A nanobody against a DUF1659 protein from Pectinatus

The starting design was a 125-residue nanobody (VHH) that lay across two stretches of its target, a DUF1659 domain-containing protein from Pectinatus. The structures and the changes in binding described here were all predicted by computer, and none was measured.

The target sequence, which may be one domain of the protein: MAATKTEQSTKLIVKVQTGLTASGEPKFSQRNFASINAAATDDSLLSAGNALGALQEYPVGAVMRQDVCTLSEA

The starting nanobody: EVQLVESGGGLVQPGGSLRLSCAASGVTGSTIEMGWFRQAPGKGREFVATHQILRFRDRTNYADSVKGRFTISRDNAGNSVYLQMNSLRAEDTAVYYCLFALQLPGRSGALRVYWGQGTQVTVSS

This is the structural model for those sequences.
Amino acid sequence: MAATKTEQSTKLIVKVQTGLTASGEPKFSQRNFASINAAATDDSLLSAGNALGALQEYPVGAVMRQDVCTLSEA
Amino acid sequence: EVQLVESGGGLVQPGGSLRLSCAASGVTGSTIEMGWFRQAPGKGREFVATHQILRFRDRTNYADSVKGRFTISRDNAGNSVYLQMNSLRAEDTAVYYCLFALQLPGRSGALRVYWGQGTQVTVSS
Repeated sequence: MAATKTEQSTKLIVKVQTGLTASGEPKFSQRNFASINAAATDDSLLSAGNALGALQEYPVGAVMRQDVCTLSEA
Repeated sequence: EVQLVESGGGLVQPGGSLRLSCAASGVTGSTIEMGWFRQAPGKGREFVATHQILRFRDRTNYADSVKGRFTISRDNAGNSVYLQMNSLRAEDTAVYYCLFALQLPGRSGALRVYWGQGTQVTVSS
């Protein structure tokens, strides 16, 4: 039996720094953008994440992509 | 690489004032937050004040124990941070550490936190 991927989902995650913890470590908040085309390139998602970050006051700390799929028997 | 130099500590009587300074050199990228933490003997390091540089404004935050007595400020370039400490009390005695949070250059820059070596503040009669 061969495994296949189904139900691929991709989201863009923008983490912004909202301040520091009591111990002086970066504190983050994240905003998720679901329903991203799974074929989107990492370069295009990075550019989109930075552009979205520019619309709000906190500096962007990280731009991430998350891909999730279901594995099943073909 | 990035170096932080603190100054302005010393011995002062209760009710007195001190002004701490911290200058950053070797900075690459952008300063996004600066601050002061302190550590008394036998205790953990505790938050005192921060100054955030946000896209459309600056924001300051203070520990409740120093609010109204301490004032954080910075230079325009974001390479120096200051702490004006008024109405000092014995419980303010600690080593004071400055902190810079930098966003390194690049399309999505990494965040780095840098600490100074500390300056001693002693409030004693």

Residues are numbered sequentially along each chain, without an antibody numbering scheme. One stretch of the target, Gln17 to Phe28, comprised two strands joined by a short loop. It met the nanobody's CDR1 and CDR3, framework residues Phe37 and Trp115, and Gln52 of CDR2. The other ran from the target's Ala54, near the end of a helix, through a loop ending at Val60. It was held mostly by CDR2, whose Arg57 formed a salt bridge with the target's Glu57. Each new design was made from the best one so far, the working design, and compared with it.

The substitution I32L, in CDR1, left predicted binding about the same. Ile32 had rested against the target's Gln17 and Pro59, whereas leucine kept only the proline. The nonpolar contact with Gln17 apparently added little, and the starting sequence remained the working design.

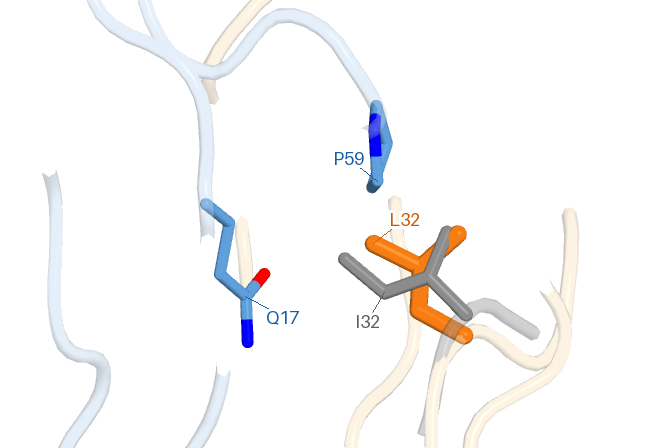
I32L beside the target's Gln17 and Pro59, with the old side chain in gray, the new one in orange and target residues in blue. Dashes in these pictures mark polar contacts in a single prediction; only those that persist from model to model count as bonds in the text.

Q52L, in CDR2, gave a poorer predicted binder. Gln52 had made a hydrogen bond to the backbone of the target's Thr18, which a leucine side chain cannot do. The design could not be placed reliably on the target, but that missing bond was a plausible cause. Glutamine stayed.

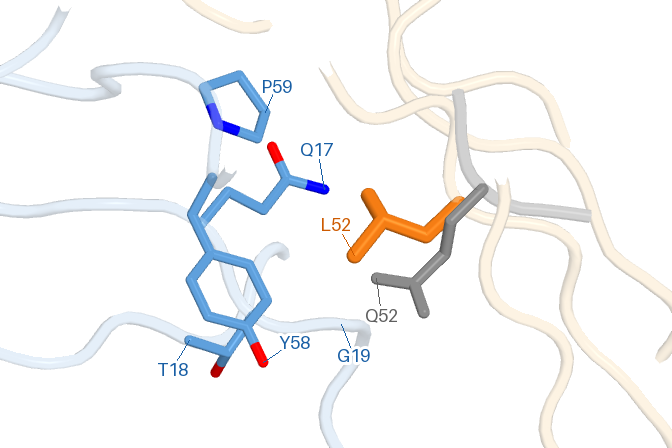
Q52L with the target's Gln17, Thr18, Gly19, Tyr58 and Pro59.

The pair L54F/L99I was inferior by the score and was set aside. Leu54 in CDR2 had lain against the target's Glu57 and Tyr58, and Leu99 in CDR3 against its Leu20 and Gly24. Both replacements stayed hydrophobic but changed shape, one adding a ring and the other branching nearer the backbone. With the resulting pose uncertain, neither could be singled out.

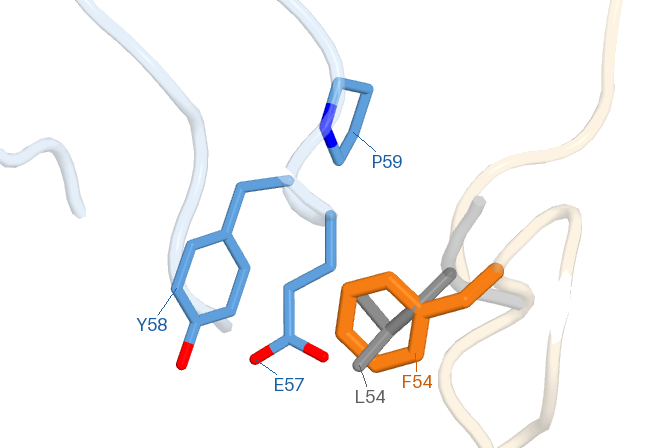
L54F, laid onto the earlier design's pose, with the target's Glu57, Tyr58 and Pro59.

T50M/R55N, both in CDR2, made a poorer predicted binder, and the working design stood. Thr50 had only grazed the target's Leu20. Arg55 had lain along the target's Ala54 and Glu57, hydrogen bonding to the backbone of the first and pairing backbone to backbone with the second. Asparagine may have been too short to do the same work, though no dependable pose emerged and the methionine could also have contributed.

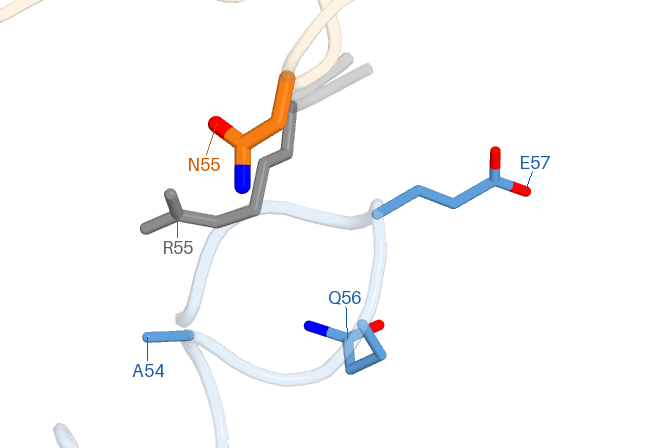
R55N, laid onto the earlier design's pose, with the target's Ala54, Gln56 and Glu57.

By the score, L54M was inferior. It replaced the branched leucine beside the target's Glu57 and Tyr58 with a flexible, unbranched chain, and the modelled arrangement became unreliable. Because this substitution stood alone, it suggested that hydrophobicity was not enough here and that shape mattered. Leucine was retained.

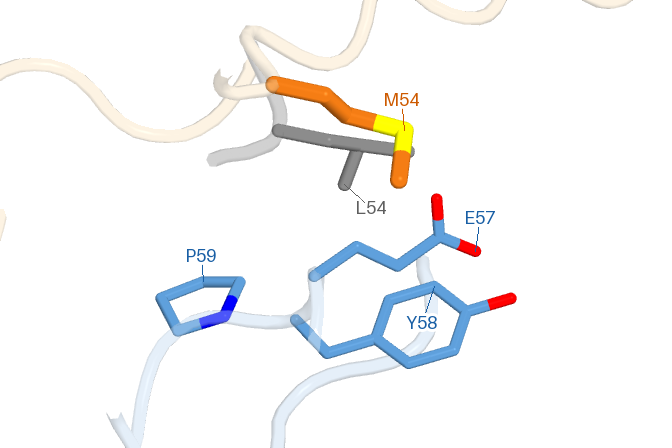
L54M, laid onto the earlier design's pose, with the target's Glu57, Tyr58 and Pro59.

With T50V/R59N, the nanobody was a poorer predicted binder, so neither was kept. Valine removed the hydroxyl of Thr50, near the target's Leu20, while asparagine shortened the CDR2 arginine that had hydrogen bonded to the target's Tyr58. Lost reach or lost positive charge might explain the result, but the pose was doubtful and the two effects could not be separated.

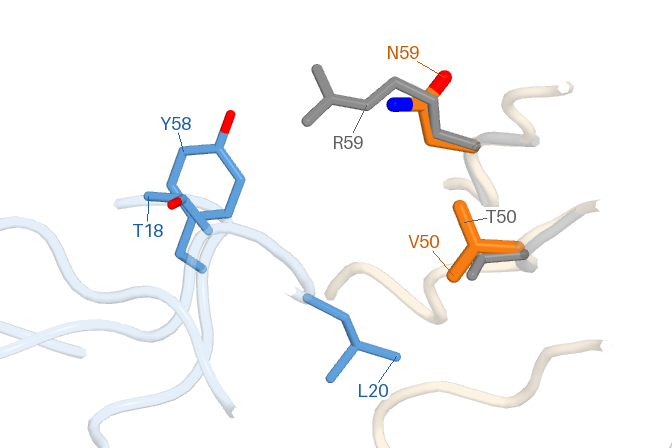
T50V/R59N, laid onto the earlier design's pose, with the target's Thr18, Leu20 and Tyr58.

Q103R, in CDR3, was superior by the score. Gln103 had hydrogen bonded to the backbone of the target's Val60. Arginine preserved that bond and also lay against the valine, so its longer chain probably added contact without giving up the polar interaction. This became the working design.

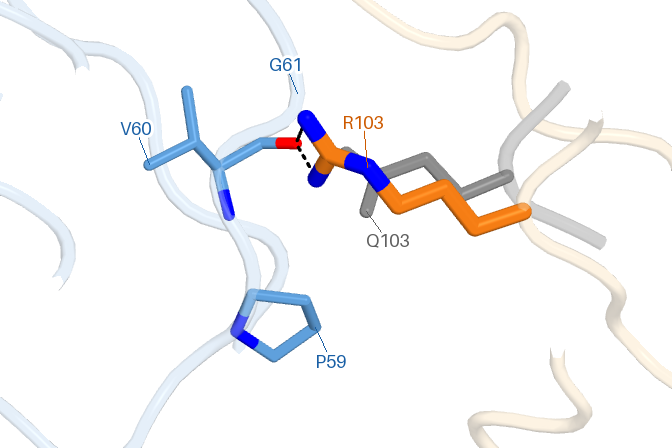
Q103R with the target's Pro59, Val60 and Gly61.

I32T/T50F produced a much poorer predicted binder and was discarded. In the working design, Ile32 touched the target's Pro59, and Thr50 just reached its Leu20. One substitution made a side chain smaller and more polar, while the other introduced a bulky ring. Crowding at position 50 was conceivable, but there was no trustworthy pose in which to check it.

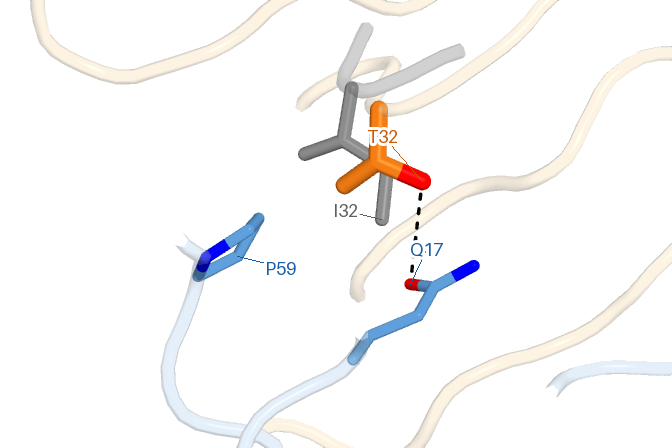
I32T with the target's Gln17 and Pro59.

The design carrying I32H/F56Q was far inferior by the score. Ile32 had covered the target's Pro59, and Phe56 in CDR2 had rested on its Gln56 and Glu57. Both gave way to polar residues of different shape, and the nanobody no longer settled convincingly on the target. Either change could have disturbed the fit along this target loop, and neither was carried forward.

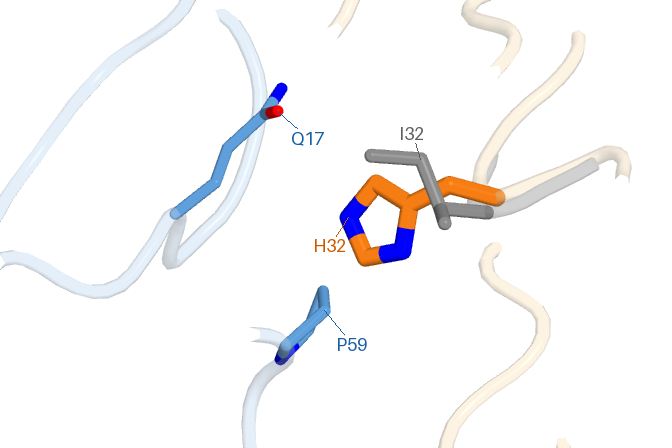
I32H with the target's Gln17 and Pro59.

A101P, in CDR3, resulted in a much poorer predicted binder. Ala101 had made only slight contact with the target's Leu20, so lost contact hardly explained the size of the drop. Proline restricts the backbone and removes its amide hydrogen, which may have distorted CDR3, although the pose was too uncertain to show this. The substitution was dropped.

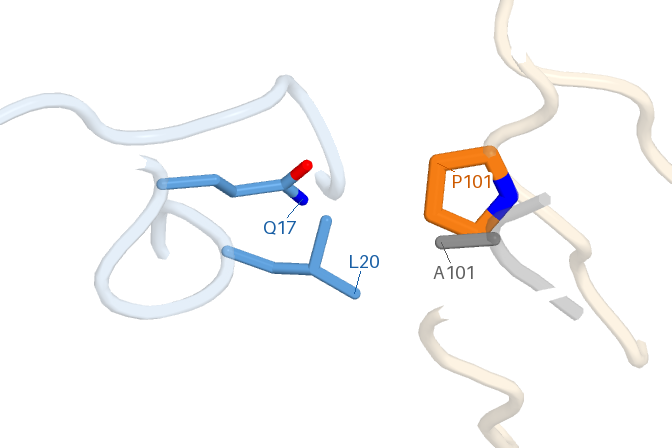
A101P with the target's Gln17 and Leu20.

L111F, also in CDR3, yielded a better predicted binder. Leu111 had touched the target's Gln17 and Phe28. Phenylalanine kept both and extended to the target's Pro26, Pro59, Val60 and Gly61. Its flat ring seemed to fill a largely nonpolar space between the two stretches of the site. It joined Arg103 in the working design.

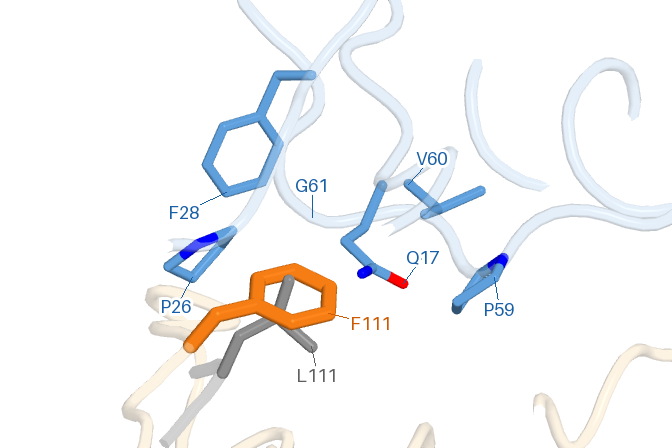
L111F among the target's Gln17, Pro26, Phe28, Pro59, Val60 and Gly61.

R55I proved far inferior by the score. In the working design, Arg55 lay along the target's Ala54 and Glu57, hydrogen bonded to the backbone of its Gln56, and still paired its own backbone with Glu57. Isoleucine could not be modelled in a convincing complex. Like the earlier asparagine, it lacked arginine's length and charge, which probably suit the exposed carbonyls at the end of a helix. Arginine remained.

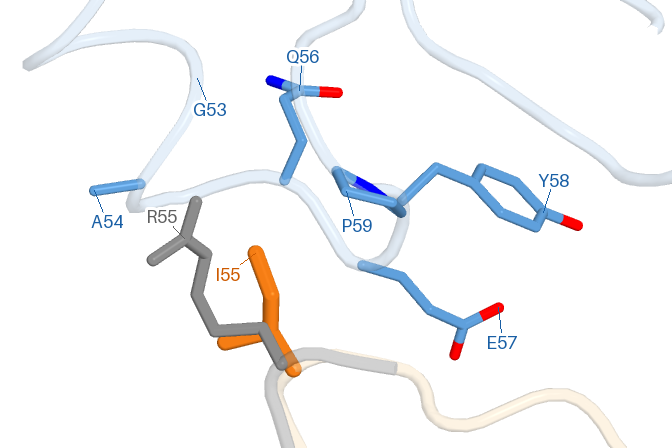
R55I with the target's Ala54, Gln56, Glu57 and neighboring residues.

The combination T50I/S108K was a much poorer predicted binder and was not adopted. Thr50 and the CDR3 residue Ser108 had only brushed the target's Leu20 and Gly61, respectively, and no reliable pose was found with the larger side chains. These faint contacts did not explain the result. Every design that replaced Thr50 had fared badly, but each had carried another substitution too.

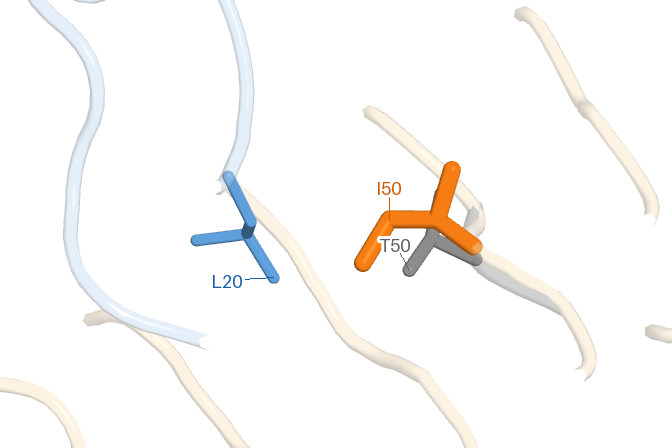
T50I, laid onto the earlier design's pose, with the target's Leu20.

I32L/F111W was inferior by the score, leaving the working design unchanged. Leu32 again kept the target's Pro59 and lost its Gln17. Trp111 retained the target's Pro26 and Phe28 but lost Gln17 and the run from Pro59 to Gly61, and the nanobody's Glu33 also lost a hydrogen bond to Gln17. Since I32L alone had earlier made little difference, the likelier cause was a tryptophan too large to sit as phenylalanine had.

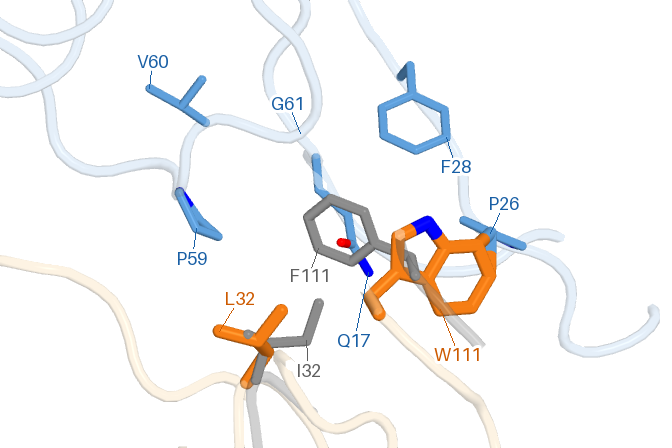
I32L/F111W with the target's Gln17, Pro26, Phe28, Pro59, Val60 and Gly61.

With I32T/V113T, the design was a better predicted binder. Thr32 still touched the target's Pro59 and turned the nonpolar contact with its Gln17 into a hydrogen bond. In CDR3, Thr113 kept valine's contact with the target's Pro26 and added a hydrogen bond to the backbone of its Gly24. Elsewhere, the nanobody's Leu99 gained contact with Gly24, and its Phe37 lost the target's Ala22.

Each threonine apparently supplied a polar partner while keeping a branched shape, though their shares of the gain were unknown. The result also pointed to Phe50 as the likelier problem in I32T/T50F. Both threonines entered the working design.

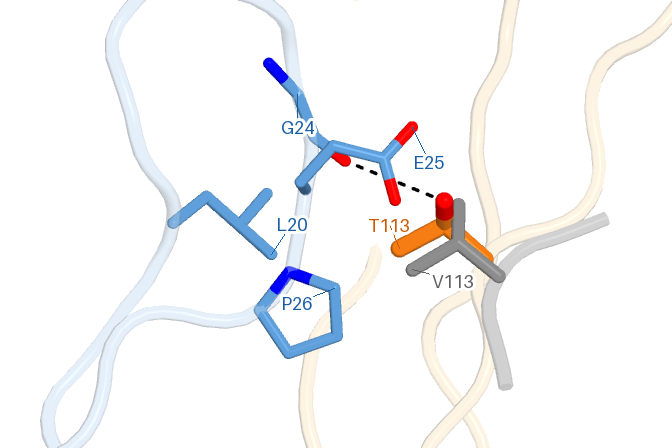
V113T with the target's Leu20, Gly24, Glu25 and Pro26.

S30T/A101I was superior by the score and became the working design. Position 30, in CDR1, had no steady contact with the target before or after. Where Ala101 had skimmed the target's Leu20, isoleucine nestled against both Leu20 and Pro26. The nanobody's framework drew in too, with Phe37 gaining the target's Leu20 and Ala22 and Phe47 gaining Leu20, while Leu99 lost the target's Gly24 and Thr113 its Pro26. A fuller hydrophobic cluster around Leu20 was a plausible explanation, although Ile101 was never tested alone.

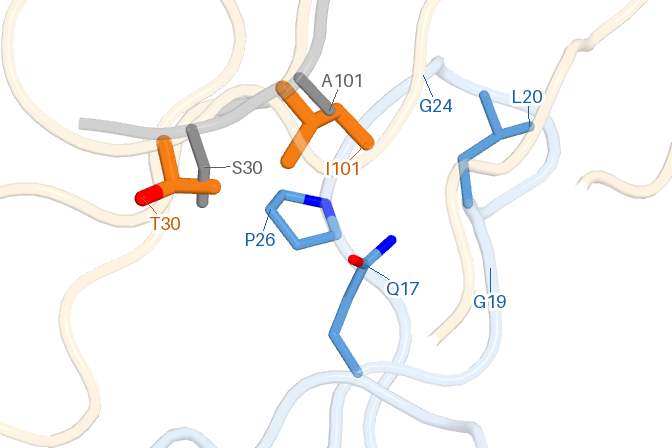
S30T/A101I with the target's Gln17, Gly19, Leu20, Gly24 and Pro26.

G109L/F111V, both in CDR3, gave a poorer predicted binder and was not kept. Gly109 had formed a backbone-to-backbone hydrogen bond with the target's Gly61, whereas leucine made only glancing contact with Gly61 and Ala62. Val111 held the target's Pro26 and Phe28 but no longer reached its Gln17 or Pro59 to Gly61. The loss of glycine's flexibility, the smaller side chain at 111, or both may have loosened this end of the interface.

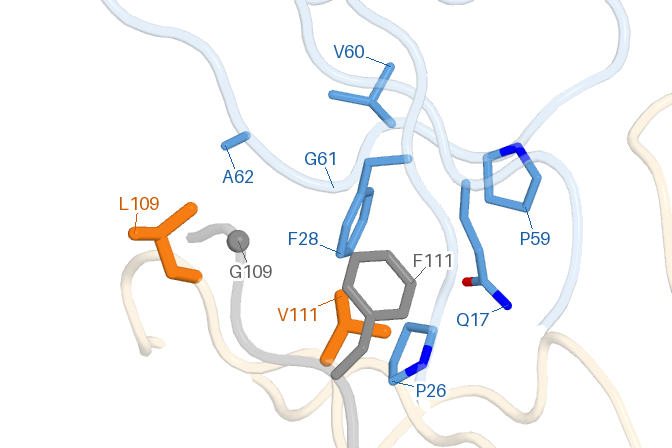
G109L/F111V with the target's Gln17, Pro26, Phe28 and Pro59 to Ala62.

The best design overall carried S30T/I32T/A101I/Q103R/L111F/V113T. It was a far better predicted binder than the start, and its interface was modelled with confidence.

Its sequence: EVQLVESGGGLVQPGGSLRLSCAASGVTGTTTEMGWFRQAPGKGREFVATHQILRFRDRTNYADSVKGRFTISRDNAGNSVYLQMNSLRAEDTAVYYCLFILRLPGRSGAFRTYWGQGTQVTVSS

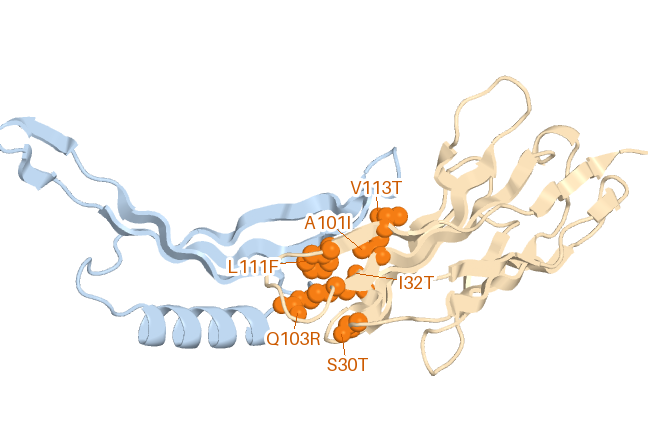
The whole final complex, with the target in pale blue, the nanobody in pale orange and the side chains that differ from the start as orange spheres.

For this target, the predictions favored well-fitted nonpolar side chains at two places. The space bounded by the target's Gln17, Pro26, Phe28 and Pro59 to Gly61 suited phenylalanine at nanobody position 111, which reached more of it than leucine, valine or tryptophan. The target's Leu20 was surrounded by the nanobody's Ile101, Leu99, Phe37 and Phe47, with Trp115 nearby on the target's Gly24.

Around these, the favored designs supplied hydrogen bonds, many to the target's backbone: nanobody Gln52 to Thr18, Arg103 to Val60, Thr113 to Gly24, and the backbone of Gly109 to Gly61. The nanobody's Thr32 and Glu33 both bonded to the target's Gln17. The target loop around Glu57 was best served by the original CDR2, with Leu54 and Phe56 providing nonpolar contact, Arg55 bonding to the loop's backbone, and Arg57 and Arg59 forming salt bridges with the glutamate.

The predictions argued against leucine at nanobody position 52, methionine at 54, isoleucine at 55 and proline at 101. Less firmly, because those substitutions came in pairs, they also discouraged replacing Thr50, Phe56, Arg59 or Gly109. They favored adding contact or a hydrogen bond while leaving the existing polar bonds intact.